# Designing a nanobody against a putative transcriptional regulatory protein

The target, a putative transcriptional regulatory protein from Gammaproteobacteria: MTQYYFNGCIINQEIIFNANMNELRPLAGDGECISLNAPTARCLLLLLQNCGKVISRDEFLAAVWETRGVVVSQNTFYQNISLLRKSLVKAGLSEDIIITVRQKGFSVAPNTLVISSL

The starting nanobody, numbered sequentially along its chain: QVQLQESGGGLVQAGGSLRLSCAASGSIFGILIMGWYRQAPGKQRELLASITSDGDTKYADSVKDRFTISRDNAKNTVYLQINSLKPEDTAVYYCNSVQLLLSGELVDYWGQGTQVTVSS

A model of the two together, with the target as the first chain:
């Protein structure tokens, strides 16, 4: 974040993420909005703000939960990543944009186009 | 508010070409992406092509060999070149923009549409 949080972005010219409402919707116009719970939306935001970088599990736990005074299990974290992937596909994303980097964490897939607060 | 004005539609014989234009005016700051859609009677509106403010393009598989989207940023205008037209391309063609407002909201704007009719 430079000066202000961004409130939304377009991913791969396929879906729109509304970060204020924690919603995904298809760019095609007629699809349903898919609601994300708050920690799942924060996981997505962390990934999108760090395109090109690998984010470790511990970084997710710290940024998404521990900053809010909440401690969750590793299983809860992995369930959130799984739910995020399902939600992106349901909203209309044709390719998985979340890459598991073995023994290091997760990243946004190379060549993912993210258009946000310019 | 953003206003979108489409032009360039009309009647054309199969195998012909048209160039559609969509001029954006008004409060155009923050437009992130513009796109072309079409809707035939009784069918859902379908996305054909989109172009970002940086010039990245994406096409529906059904049209990617025949249609080309382009943008003139100085004129705030997006074009759709539609070649090798077939009767099944007959539809109303709509321009759309997605704008990021200063409030942080994302808002869609639509043009009124331009009719393309392809005769055999």
């Amino acid at each position: 974040m430079t000066q202000y949080y961004f409130n939304g972005c377009i991913i791969n010219q396929e879906i729109i993420f509304n970060a204020n409402m924690n919603e995904l919707r298809p760019l095609a116009g007629d699809g349903e909005c898919i609601s994300l719970n708050a920690p799942t939306a924060r996981c997505l935001l962390l990934l999108l703000q760090n395109c090109g970088k690998v984010i470790s599990r511990d970084e997710f736990l710290a940024a998404v939960w521990e900053t809010r005074g909440v401690v969750v299990s590793q299983n809860t974290f992995y369930q959130n990543i799984s739910l995020l992937r399902k939600s992106l596909v349901k909203a209309g994303l044709s390719e998985d944009i979340i890459i598991t980097v073995r023994q290091k964490g997760f990243s946004v897939a190379p060549n993912t186009l993210v258009i946000s607060s310019l | 508010q953003v206003q979108l004005q489409e032009s360039g539609g009309g009647l054309v014989q199969a195998g012909g070409s048209l160039r559609l234009s969509c001029a954006a005016s008004g409060s155009i700051f923050g437009i992130l992406i513009m796109g072309w859609y079409r809707q035939a009677p009784g069918k859902q509106r379908e996305l054909l092509a989109s172009i970002t403010s940086d010039g990245d393009t994406k096409y529906a598989d059904s049209v990617k060999d025949r249609f080309t989207i382009s943008r003139d940023n100085a004129k705030n205008t997006v074009y759709l070149q539609i070649n090798s037209l077939k009767p099944e391309d007959t539809a109303v063609y709509y321009c759309n923009s997605v704008q990021l407002l200063l409030s942080g909201e994302l808002v869609d704007y639509w043009g009124q549409g331009t009719q393309v009719t392809v005769s055999s």

All structures and effects on binding are computed predictions, not measurements.

## I51N + G104A

The candidate I51N + G104A is predicted to bind worse than the starting design, which remains the template. Originally, I51 in CDR2 only grazes target Q13, and G104 in CDR3 grazes target N7. The variant has no reliable modelled pose. Losing a hydrophobic side chain or a flexible glycine could disturb either loop, but the effects cannot be separated.

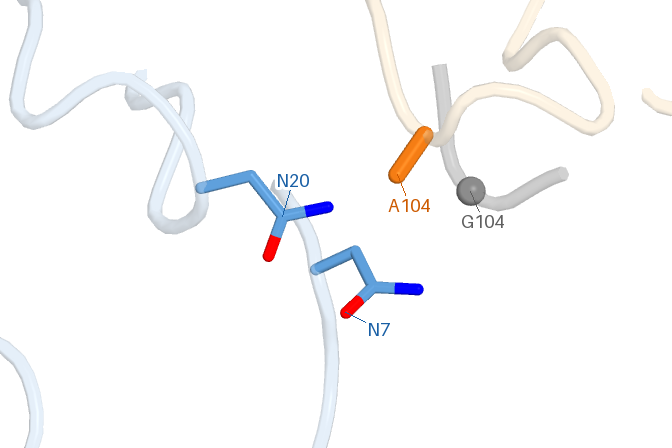
G104A near target N7 and N20, with the old side chain gray, the new one orange and target residues blue. Here and below, any dashes link polar atoms that lie close in one sampled model; the discussion ignores those that don't recur across predictions.

## V107A

V107A leaves predicted binding about unchanged and is not kept. In CDR3, valine makes no stable contact, whereas the smaller alanine packs against target Y5 in a shifted pose. Binder L101 also reaches Y5, and binder L106 pairs its backbone with target F6. Lost packing against target I10, I16 and L113 may cancel these gains.

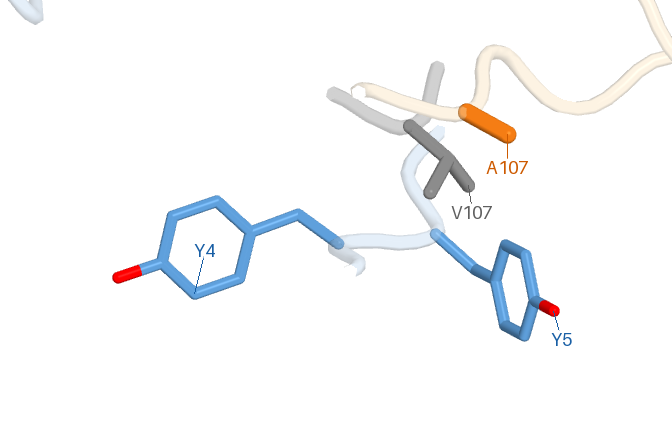
V107A beside target Y4 and Y5, with the old binder laid onto the new pose.

## T57Y + K58H + L106Y

Together, T57Y + K58H + L106Y are predicted to diminish binding, so the template stands. In CDR2, T57 brushes target Q13, while K58 packs against Q13 and forms a salt bridge with target E14. L106 in CDR3 rests on target G8 and I16. The candidate cannot be placed with confidence. Histidine, shorter and mostly uncharged, is a poor substitute in a salt bridge, though either bulky tyrosine could also be responsible.

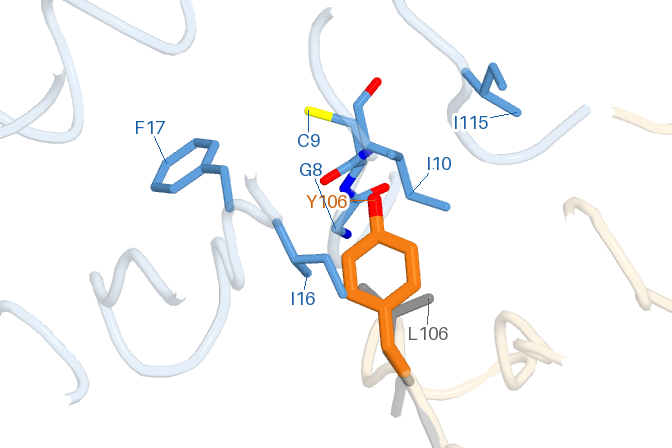
L106Y near target G8, I10 and I16, with the variant laid onto the earlier design's pose.

## L32A

By the score, L32A is level with the template, and it is set aside. Shortening this CDR1 side chain removes its packing against target I10. The salt bridge from binder D108 to target R25 also disappears, while the backbones of binder D56 and L102 gain hydrogen bonds to target Q13 and N7. The leucine's contact therefore seems dispensable here.

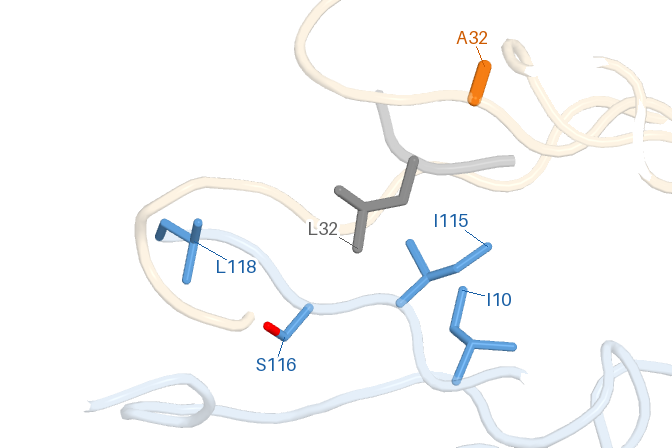
L32A with target I10, I115, S116 and L118.

## I33Y

I33Y is predicted to bind better and becomes the template. Isoleucine at this CDR1 position packs against target I10 and Q13; tyrosine keeps I10 and trades Q13 for L27. Its ring plausibly helps by spanning two hydrophobic side chains, even though binder L32 loses touch with I10.

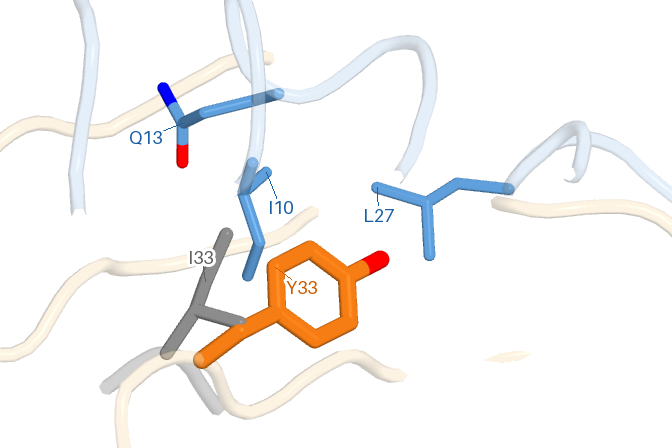
I33Y among target I10, Q13 and L27.

## S53W + G104L + D108Y

The combination S53W + G104L + D108Y is far inferior by the score and is discarded. In the template, S53 in CDR2 skims target I115, G104 skims target N7 and N20, and D108 in CDR3 forms a salt bridge with target R25. No dependable pose emerges for the variant. Three larger side chains may crowd the interface, and tyrosine cannot supply aspartate's charge.

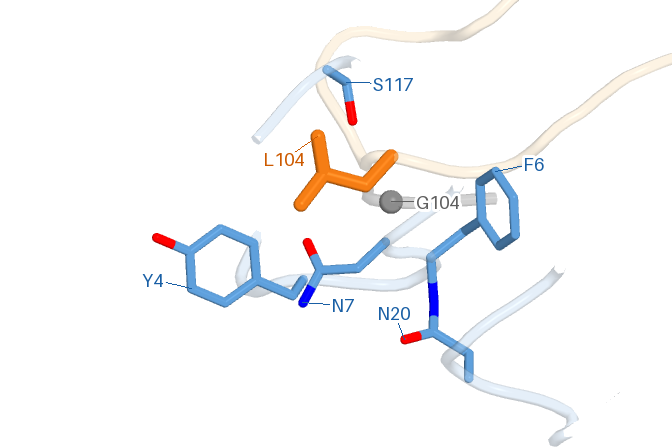
G104L near target F6, N7 and N20.

## G30Y + L100W

With G30Y + L100W, the nanobody is predicted to bind much worse, and the template is unchanged. G30 in CDR1 has no lasting contact, while L100 in CDR3 packs against target S117. The candidate's placement is uncertain. Tyrosine may restrict a loop that needs glycine, or tryptophan may be too large for the leucine's place.

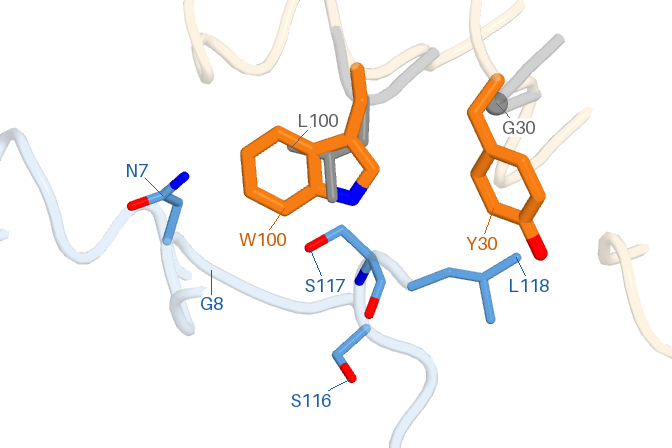
L100W and G30Y, with target N7, G8, S116, S117 and L118.

## D56I + V107A

D56I + V107A is predicted to boost binding, and both replacements enter the template. Like the aspartate before it, I56 in CDR2 packs against target L113, but it offers that leucine a nonpolar partner, and its backbone hydrogen-bonds to target Q13. Position 107 again goes from no stable contact to packing against target Y5.

The pose shifts: binder L101 joins in on Y5, framework R45 hydrogen-bonds to target D30, and binder V98 and L106 leave target I16. V107A alone was neutral, which suggests a role for D56I, but that comparison preceded I33Y and the replacements may work jointly.

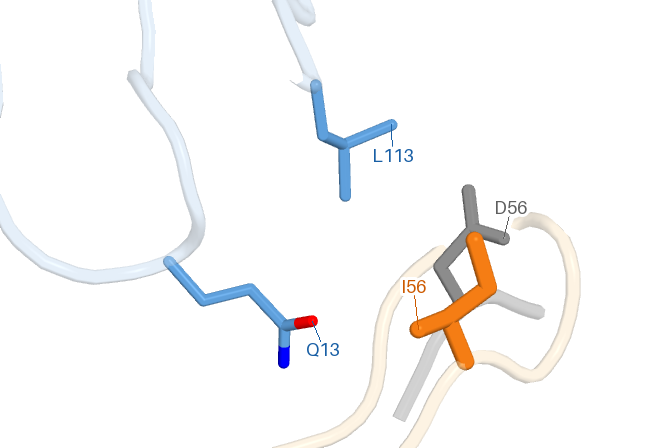
D56I beside target Q13 and L113.

## Y33L + T57I + D108Q

The candidate Y33L + T57I + D108Q is superior by the score and takes over as the template. Position 33 moves from target I10 and L27 to Q13 and I115. Position 57 only brushes Q13, before and after. Q108 retains the backbone pairing with target Y4 that D108 makes, but exchanges the R25 salt bridge for a hydrogen bond to the backbone of target L27. Glutamine's amide can donate such a bond, which a charged aspartate cannot.

In the framework, Y37 and W110 gain packing against target A28, while L47 loses it and Y37 gives up its own bond to L27. No single replacement can take the credit.

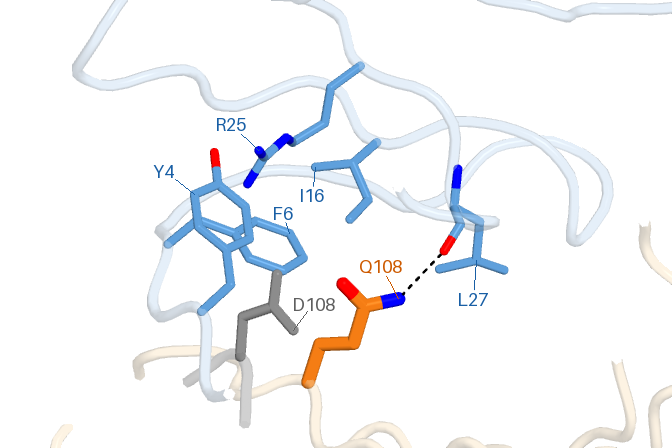
D108Q with target Y4, R25 and L27.

## L33F + A107N

L33F + A107N is predicted to diminish binding sharply and is not adopted. In a shifted pose, F33 keeps target Q13 and exchanges I115 for I10 and L27. Unlike alanine, N107 makes no stable contact, and binder L101 also leaves target Y5. Since tyrosine helped earlier at position 33, an aromatic ring is not inherently unsuitable there. The larger, polar asparagine may instead disrupt the packing around Y5.

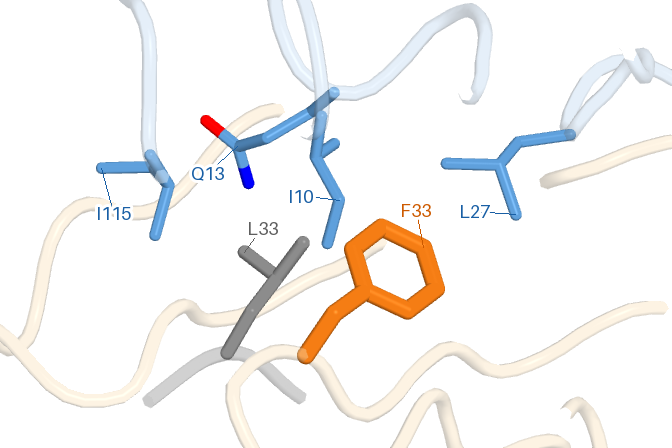
L33F with target I10, Q13, L27 and I115.

## I56N + E105D

Predicted binding holds roughly steady with I56N + E105D, and the template stays. Asparagine preserves position 56's packing against target L113, so hydrophobicity seems optional there. In CDR3, E105 skims target Y5, F6 and N7, whereas the shorter D105 settles against F6. Binder T52 and G104 gain contacts with target Q13 and N7, but binder L33 loses target I115.

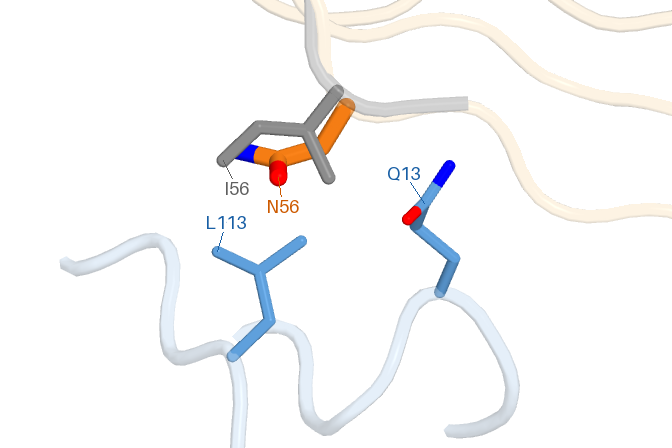
I56N next to target Q13 and L113.

## L33F + L100F + Y109R

The replacements L33F + L100F + Y109R are predicted to make binding far worse and are dropped. In the template, L33 packs against target Q13 and I115, L100 just reaches target S117, and Y109 in CDR3 lies against target Q3. The variant has no trustworthy pose, so contacts cannot show whether the added rings or the new positive charge matter more.

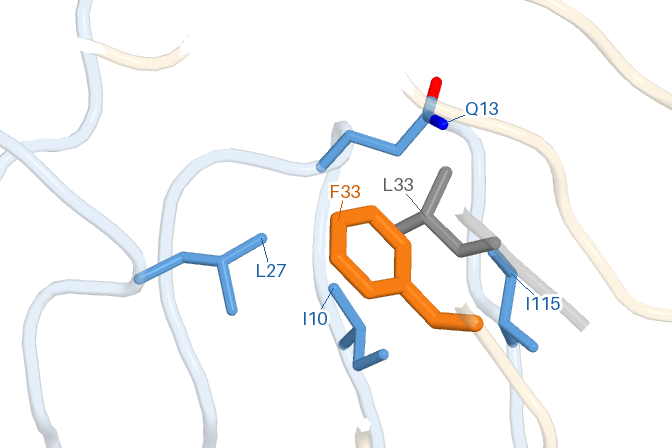
L33F alongside target I10, Q13, L27 and I115.

## I56N + S103T + E105D

I56N + S103T + E105D scores about the same as the template and does not displace it. N56 again maintains the contact with target L113, and D105 now only grazes target F6 and N7. Position 103 in CDR3 has no stable contact as serine or threonine. The surrounding gains and losses match those of I56N + E105D, suggesting that threonine adds little.

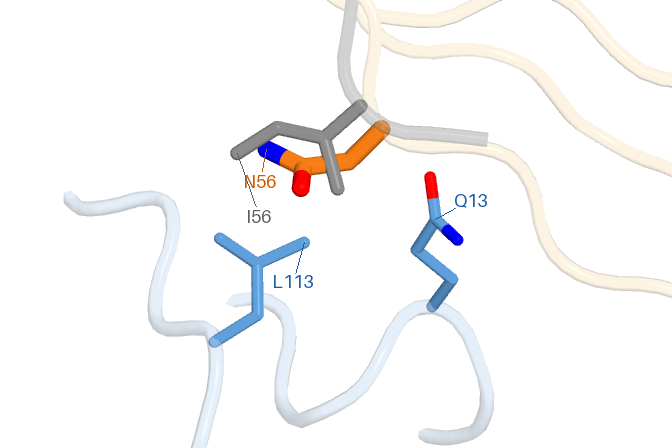
I56N with target Q13 and L113.

## S50H + Q108N + Y109T

By the score, S50H + Q108N + Y109T is greatly inferior, and none of it is kept. In CDR2, H50 packs against target Q13 but lacks serine's hydrogen bond to it. N108 keeps the backbone pairing with target Y4 but loses the bond to L27, plausibly because asparagine is one carbon shorter.

T109 preserves the packing against target Q3, adds a hydrogen bond to it and reaches target M1. These gains apparently cannot offset the losses, which include the packing of binder L32, I56 and K58 against target I115, L113 and Q13, respectively.

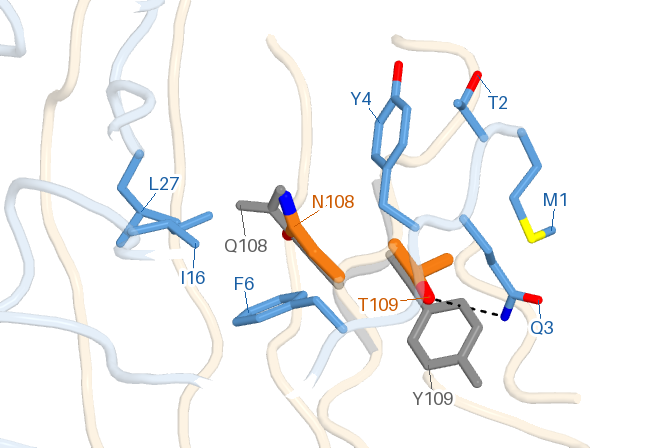
Q108N and Y109T with target M1, Q3, Y4 and L27.

## S103T

On its own, S103T makes no appreciable difference to predicted binding, so serine stays. Neither side chain holds a contact with the target, leaving threonine's extra methyl group no evident partner.

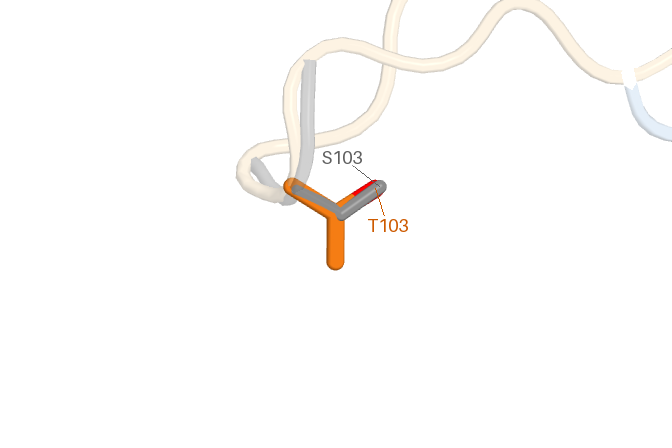
S103T, with no target residue close enough to be drawn.

## K58G + L100D

K58G + L100D is predicted to bind much worse and is not carried forward. Glycine removes lysine's packing and its salt bridge with target E14, leaving only a slight touch on target Q13. D100 loses leucine's marginal contact with target S117. Binder L47 gains target Q13, while binder I56 leaves target L113. The lost salt bridge is a plausible cause, although the new charge in CDR3 may contribute.

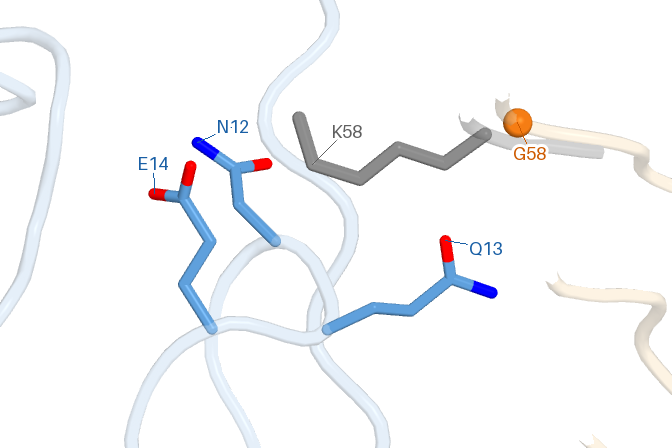
K58G near target N12, Q13 and E14.

## What this target asks of a binder

The best design carries I33L + D56I + T57I + V107A + D108Q and is predicted to bind far better than the start, with a confidently modelled interface.

Its sequence: QVQLQESGGGLVQAGGSLRLSCAASGSIFGILLMGWYRQAPGKQRELLASITSDGIIKYADSVKDRFTISRDNAKNTVYLQINSLKPEDTAVYYCNSVQLLLSGELAQYWGQGTQVTVSS

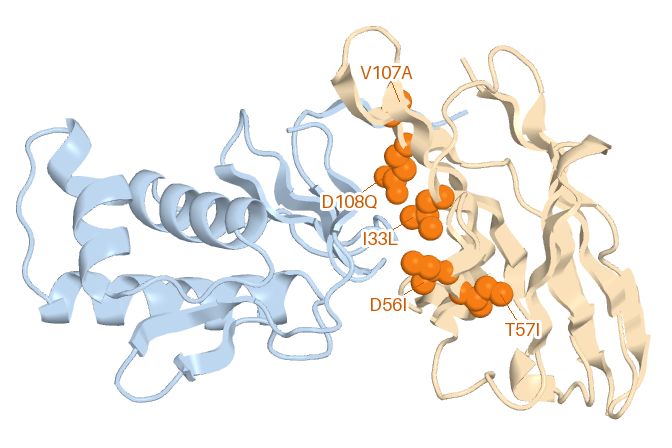
The final complex, with the target pale blue, the binder pale orange and side chains that differ from the start as orange spheres.

The predictions favor a binder whose backbone runs along the target's N-terminal strand, with binder L106, Q108 and W110 pairing with target F6, Y4 and T2. Around this pairing, they favor a small nonpolar side chain at binder 107, joining L101 against target Y5, and an amide at binder 108 long enough to reach the backbone of target L27. Framework residues extend the interface to target A28 and D30.

Near target Q13 and E14, the favored binder has a small hydrogen-bonding residue at 50 and a long, positive one at 58. Position 33 suits a side chain with a sizeable nonpolar surface, leucine in the final setting. Position 56 accepts isoleucine or asparagine against target L113, and 103 tolerates serine or threonine.

The predictions discourage removing K58, replacing G104, and placing an aromatic or acidic residue at binder 100. Each of these was tried only alongside other replacements, so the individual cautions remain tentative.